# Nanobody variants against a DUF3562 protein

The target is a DUF3562 domain-containing protein from Microbacteriaceae, possibly just one domain of it.

Target sequence: MTTEFDQEEVVRQVTDRLREKDPSASPAEVERIVKEEVTELSTKPVTDYVSVLSERAAKKRLKADSK

Starting nanobody (VHH): EVQLVESGGGLVQPGGSLRLSCAASGFTFSNNSMYWVRQAPGKGLEWVATITLDGSKTYYVDSVKGRFTISRDNAKKSLYLQMNSLRAEDTAVYYCARLRFILDSGGLRRGNFGYRGQGTLVTVSS

The predicted pose of the binder on its target:
């Protein structure tokens, strides 16, 4: 199911998704990282190849922080 | 109801200046990065400038660097574009925009500038 969100809403949705996958992660840290990564995505021109990079970056940072 | 209302467009001579304004309502303005985009006659939508949600970073398409300045006032829920040294190629309908994000079972993708107002026309002619 595909849903479109503005920036604030997508930060909430991604945060919830990542917290479900890693319940031990700090809720505040997950939200901070997601907000930073979504904001970084928002600064790039729209192109097809840009659409996948920020998800990878957010997941990578959460792995580093959760340890 | 979400609204973005652009104003400040008009007819100006080359080398002139205009200041565009955008009034936002119906969403949390301070939690969204904002954009100016434009559409010249017979062309597609072109990204012009970006300002981050807290105003700390700004970005511009190369053709307007040094001439245009994006700014925002989060308390007034307003976005601005100061346009100096205008040229004929700047003629376009200018839109205040915020970005769509697409979230599905496969992940997060950046969408397009579908969240925009009705636009304000800037005409630069001698």
């Amino acid at each position: 199911m595909t849903t479109e969100f503005d920036q604030e809403e997508v930060v909430r949705q991604v945060t919830d998704r990542l917290r479900e996958k890693d319940p031990s992660a700090s809720p505040a840290e997950v939200e901070r990282i997601v907000k930073e990564e979504v904001t970084e995505l928002s600064t790039k021109p729209v192109t097809d190849y840009v659409s996948v990079l920020s998800e990878r970056a957010a997941k990578k940072r959460l792995k580093a922080d959760s340890k | 109801e979400v609204q973005l209302v652009e104003s400040g467009g008009g007819l100006v001579q080359p080398g002139g200046s205009l200041r565009l304004s955008c009034a936002a309502s119906g969403f949390t303005f301070s939690n969204n990065s904002m954009y100016w985009v434009r559409q010249a006659p017979g062309k597609g939508l072109e990204w012009v400038a970006t300002i981050t949600l807290d105003g700390s970073k700004t970005y511009y398409v190369d053709s307007v660097k040094g001439r245009f300045t994006i700014s925002r006032d989060n308390a007034k829920k307003s976005l601005y574009l100061q346009m100096n040294s205008l040229r004929a190629e700047d003629t376009a309908v200018y839109y205040c925009a915020r970005l769509r994000f697409i979230l599905d079972s496969g992940g997060l993708r950046r969408g397009n500038f579908g969240y925009r107002g009705q636009g304000t026309l800037v005409t630069v002619s001698s």

The site includes the target's short strand T3–F5, the neighbouring D6, helical residues within Q7–Q13 and K35–T43, and a loop leading into the helix at V50. Numbering is sequential along each chain rather than by an antibody scheme. All structures and binding changes here are computed predictions, not laboratory measurements.

Every swap is made in the nanobody, on the best design so far, and carries forward only where stated.

## 1. N32Y and I102Q

Problem: The starting design has no reliable pose, so its contacts are unknown. Following N32Y in CDR1 and I102Q in CDR3, how does binding compare?

Solution: It is predicted to be worse. This variant cannot be placed reliably either, so no contacts explain the result.

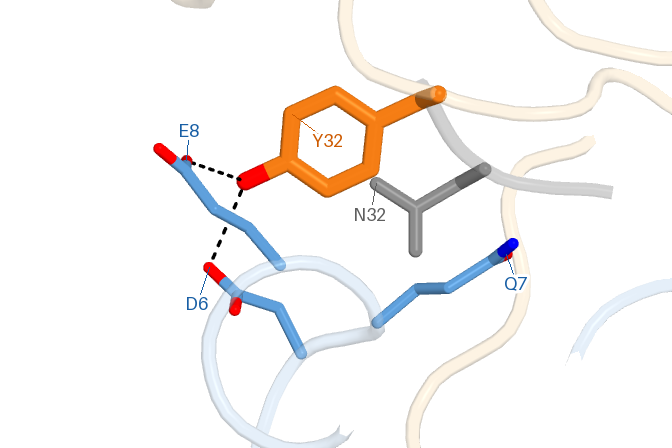
N32Y near target D6, Q7 and E8, with the old side chain gray, the new one orange and target residues blue. Each close-up shows one of several predicted models, with close polar atoms joined by dashes; the text goes by what most predictions agree on, which may be fewer bonds.

## 2. R109L

Problem: If R109L replaces a positive charge in CDR3 with a hydrophobic side chain, is the binder stronger or weaker?

Solution: Weaker, by prediction. The pose remains uncertain, leaving the cause open.

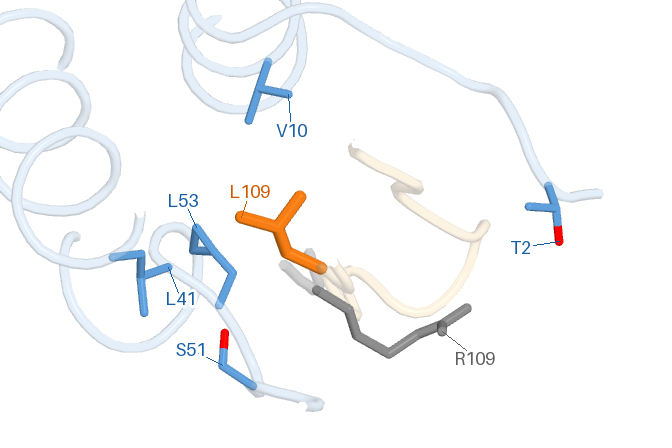
R109L near target V10, L41, S51 and L53.

## 3. D104R and R110S

Problem: D104R reverses one CDR3 charge, and R110S removes another. Does this damage the interface?

Solution: Yes, predicted binding suffers. Without a trustworthy pose or separate swaps, neither can be blamed.

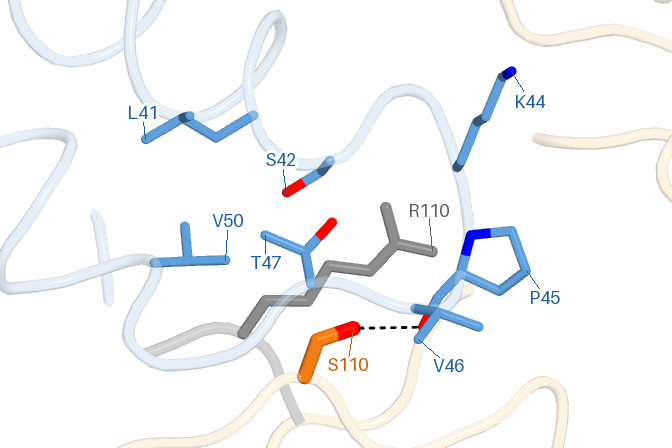
R110S near target S42, K44 and P45.

## 4. R100K and Y115W

Problem: In CDR3, R100K keeps a positive charge and Y115W enlarges an aromatic side chain. Should this variant bind worse than the start?

Solution: No, it is expected to bind better, and both swaps carry forward. A credible pose emerges: K100 forms a salt bridge with target E4, while W115 lies against target E4, F5 and D6. Charge pairing and a broader ring may help secure the target's strand, though their contributions are not separated.

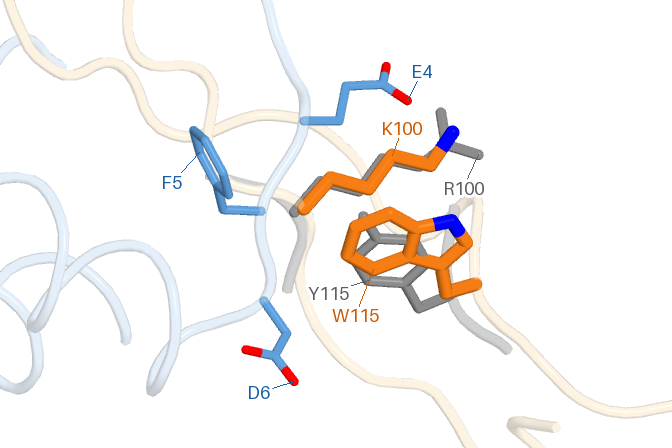
Y115W and R100K beside target E4, F5 and D6.

## 5. L53D and L103K

Problem: In CDR2, L53 touches target T39. In CDR3, L103 shares a backbone hydrogen bond with target T3 and contacts F5, V10, Q13, V14 and R17. How does binding compare after L53D and L103K?

Solution: Modelled binding is worse, and the pose becomes uncertain. Charged groups may be costly to bury where the leucines sit, but either swap could be responsible.

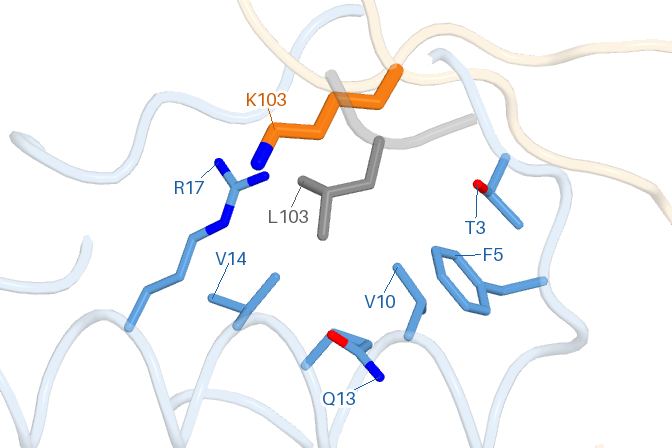
L103K, overlaid on the earlier design's pose, near target T3, F5, V10 and R17.

## 6. N32K and L108I

Problem: N32 rests against target D6 and Q7, hydrogen-bonding to D6 and the Q7 backbone. In CDR3, L108 contacts target V10 and L41. Do N32K and L108I make a stronger or weaker binder?

Solution: The prediction is weaker, with no dependable pose. Lysine may fail to reproduce asparagine's short-range hydrogen bonds, although this pair alone cannot show that.

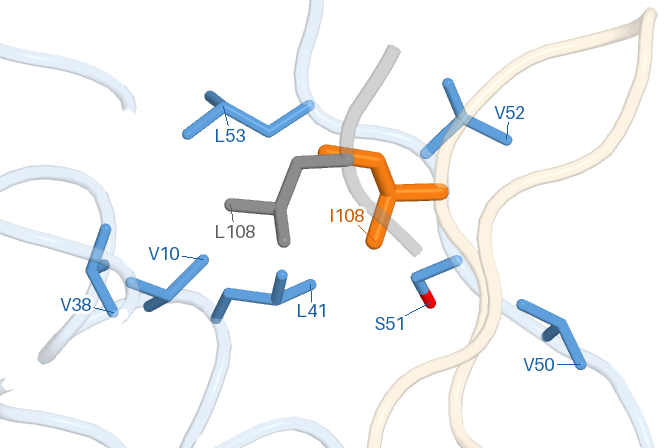
L108I, overlaid on the earlier design's pose, near target V10, L41, V50 and S51.

## 7. N32R

Problem: N32R alone replaces the asparagine that bonds to target D6 and Q7. Does it harm the interface?

Solution: Yes, binding is expected to suffer, and the placement is again unreliable. Despite the nearby acidic D6, a long positive side chain appears to suit this spot less than a compact amide. The tyrosine and lysine variants are consistent with a preference for something small.

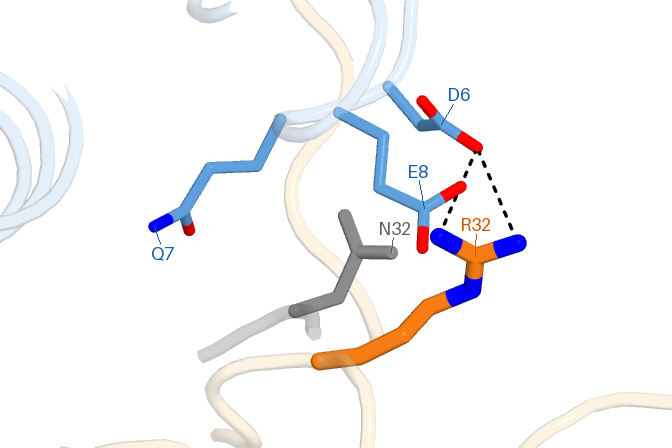
N32R beside target D6, Q7 and E8.

## 8. L108I

Problem: L108I alone shifts the branch point of the side chain touching target V10 and L41. Should this variant bind worse than the best design so far?

Solution: No, it is predicted to bind better, and L108I is kept. I108 nestles against target F5, V10, Q13 and S51, and forms backbone hydrogen bonds with V50 and S51. Binder F101 gains contact with target F5, D6 and V50 while leaving V38. Binder N32 loses its packing against Q7, and S33 its bond to target S42.

Isoleucine favors an extended backbone, which may encourage the new pairing. The result also points to N32K as the liability in variant 6.

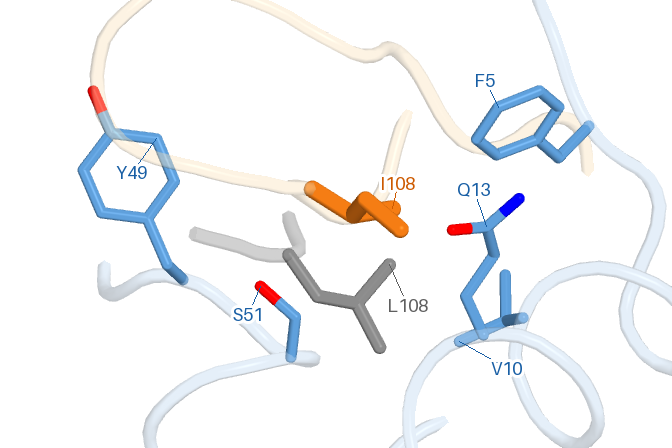
L108I, with the old binder overlaid on the variant's pose, near target F5, V10, Q13 and S51.

## 9. L103N and W115A

Problem: L103 now touches target T3 and F5, still pairing with the T3 backbone, and W115 covers target E4 through D6. Following L103N and W115A, how does binding compare?

Solution: It is predicted to be far worse, with no reliable pose. Removing two hydrophobic surfaces probably loosens the hold on the target's strand, though each swap's share is unknown.

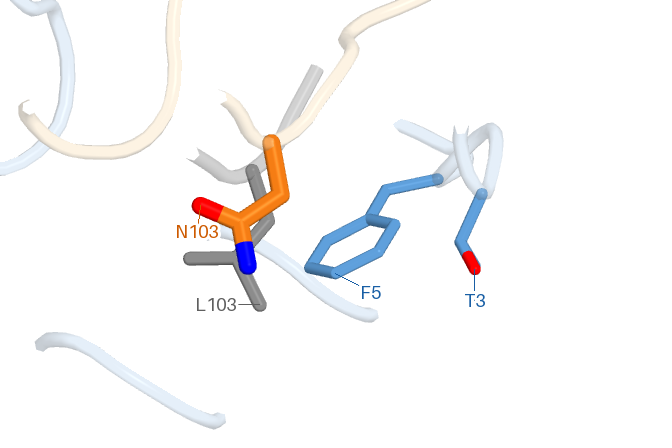
L103N beside target T3 and F5.

## 10. N31Q and S33N

Problem: In CDR1, N31 hydrogen-bonds to target E8 and K35, and S33 to target Q7. If N31Q and S33N lengthen both side chains, is the binder stronger or weaker?

Solution: Much stronger in the prediction, and both swaps carry forward. Q31 keeps the K35 bond and touches E8 without bonding to it. N33 retains the Q7 bonds, adds packing there and hydrogen-bonds to the target's T39 backbone. Binder R110 trades packing against target K44 for a bond to the S42 backbone. Bridging two helices through N33 is a plausible benefit, but neither swap is tested alone.

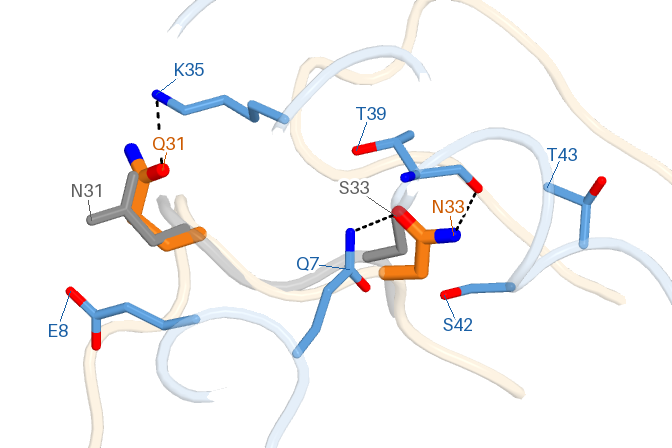
S33N and N31Q near target Q7, E8, K35 and T39.

## 11. K57Y and R98K

Problem: K57 in CDR2 forms a salt bridge with target E40, and R98 in CDR3 forms one with target D6. Do K57Y and R98K damage the interface?

Solution: No, predicted binding holds about level, though the swaps are not kept. K98 preserves the D6 bridge, Y57 makes no lasting contact, and binder W115 loses touch with target E4. The E40 bridge therefore seems dispensable.

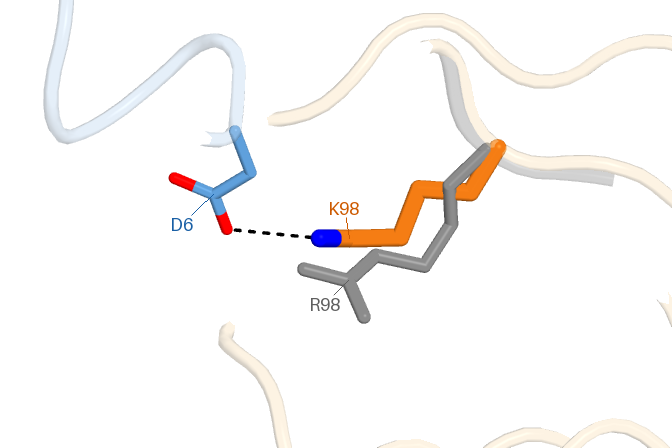
R98K beside target D6.

## 12. F101V and W115D

Problem: F101 in CDR3 pairs with the backbone of target F5 and contacts F5, D6, Q7, V10 and V50. W115 lies along target E4 through D6. Should a variant with F101V and W115D bind worse?

Solution: Yes, far worse by prediction, and its placement is uncertain. Valine may underfill the phenylalanine's space, while aspartate may repel target E4 and D6.

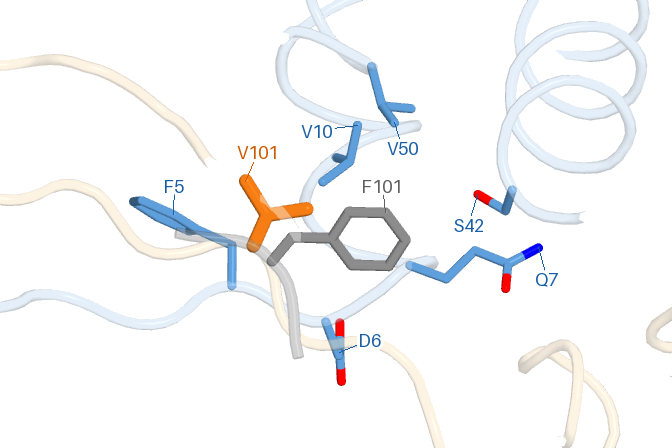
F101V among target F5, Q7, V10 and V50.

## 13. G106T

Problem: G106 in CDR3 only grazes target Y49 and V52. How does binding compare after G106T?

Solution: Computed binding is worse. T106 does settle against Y49, so the contacts do not explain the decline. The loop may need glycine's backbone freedom.

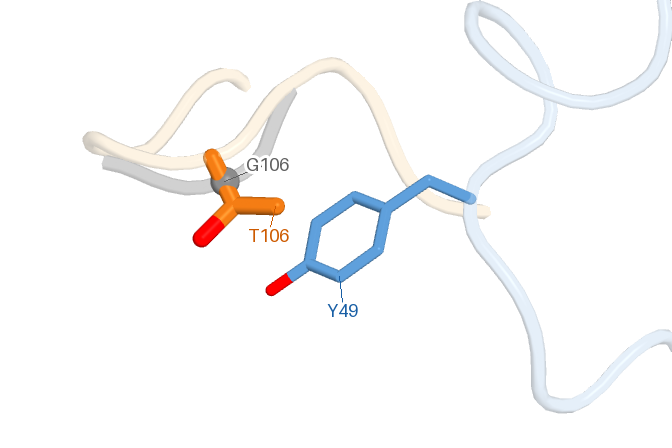
G106T beside target Y49.

## 14. K57Y and F101N

Problem: K57 pairs with target E40, and F101 sits among target F5, V10 and V50. Do K57Y and F101N give a stronger or weaker binder?

Solution: Weaker, as modelled. Y57 again finds no steady partner. N101 keeps the backbone pairing and adds a bond to the F5 backbone, but packs only against V10. Binder I108 gains packing with target V50, and R109 a bond to target Y49. Since variant 11 tolerates K57Y, losing the ring at 101 is the likelier cause.

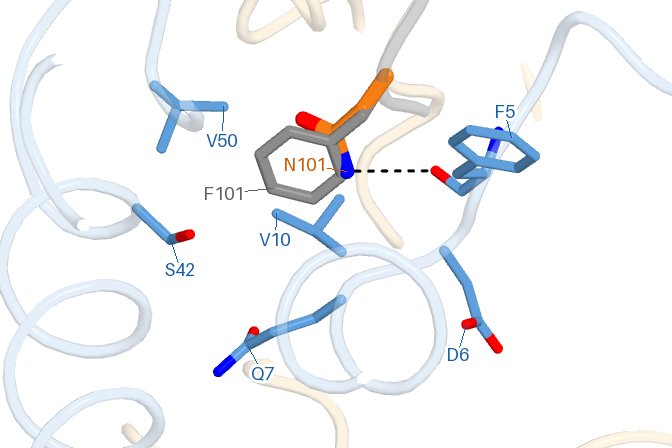
F101N among target F5, Q7, V10 and V50.

## 15. T50S and L53H

Problem: In CDR2, T50 brushes target T43, and L53 now leans on target K35. Do T50S and L53H harm the interface?

Solution: Yes, predicted binding suffers greatly. S50 has no persistent contact, while H53 touches target K35 and T39. These contacts do not account for so large a drop, though histidine's polar ring may fit less comfortably than leucine.

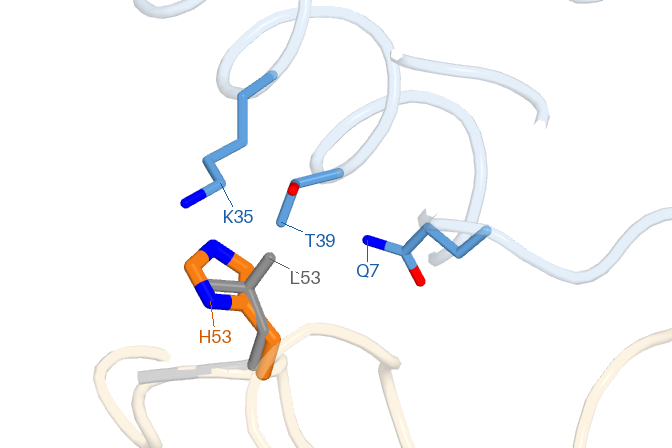
L53H near target Q7, K35 and T39.

## 16. T50A

Problem: T50A alone trims the threonine lying at the edge of target T43. Should this variant bind worse?

Solution: Yes, it is expected to bind worse. A50 makes no steady contact, and binder R110 gives up its bond to the target's S42 backbone while regaining packing against K44. Both serine and alanine lack threonine's branch, which may support the surrounding loops.

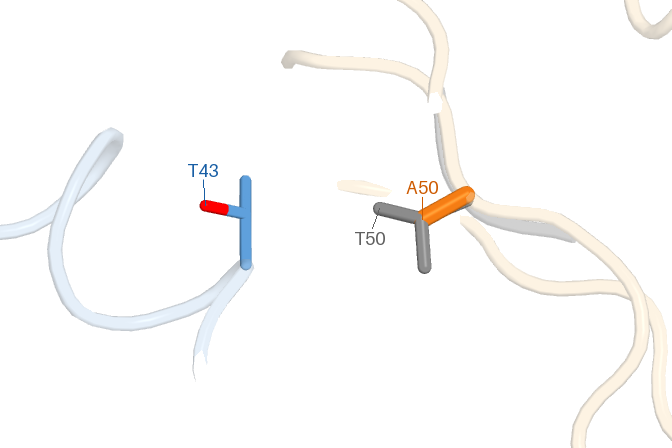
T50A near target T43.

## What this target wants

The best design overall is variant 10, carrying N31Q, S33N, R100K, L108I and Y115W. It has a confidently modelled interface and is predicted to bind far better than the start.

Final sequence: EVQLVESGGGLVQPGGSLRLSCAASGFTFSQNNMYWVRQAPGKGLEWVATITLDGSKTYYVDSVKGRFTISRDNAKKSLYLQMNSLRAEDTAVYYCARLKFILDSGGIRRGNFGWRGQGTLVTVSS

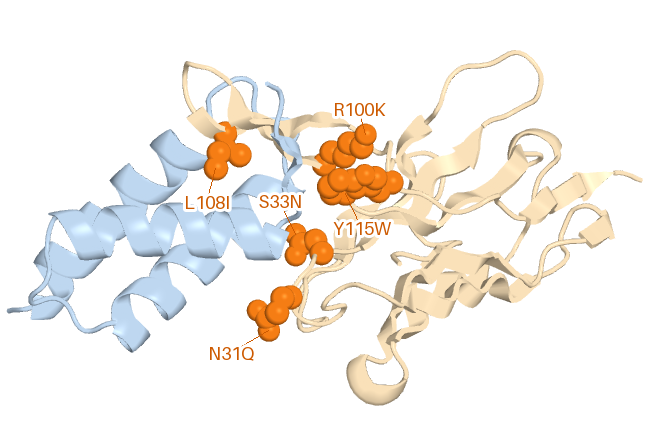
The final complex, with the target pale blue, the binder pale orange and side chains that differ from the start as orange spheres.

The predictions favor a CDR3 that pairs with the target's backbone: binder 101 and 103 with F5 and T3, and binder 108 with V50 and S51. Around those bonds they favor hydrophobic bulk, with phenylalanine at 101, leucine at 103, isoleucine at 108 and tryptophan at 115. Positive side chains at binder 98 and 100 complement target D6 and E4.

In CDR1, they favor neutral amides at 31, 32 and 33, which hydrogen-bond to target D6, Q7, K35 and T39. Binder T50 and G106 appear worth keeping despite their faint contacts, whereas K57 seems more replaceable.

The predictions discourage long or bulky residues at binder 32. On the less direct evidence of paired swaps, they also discourage polar or charged replacements for the leucines at 53 and 103, and loss of the aromatic rings at 101 and 115.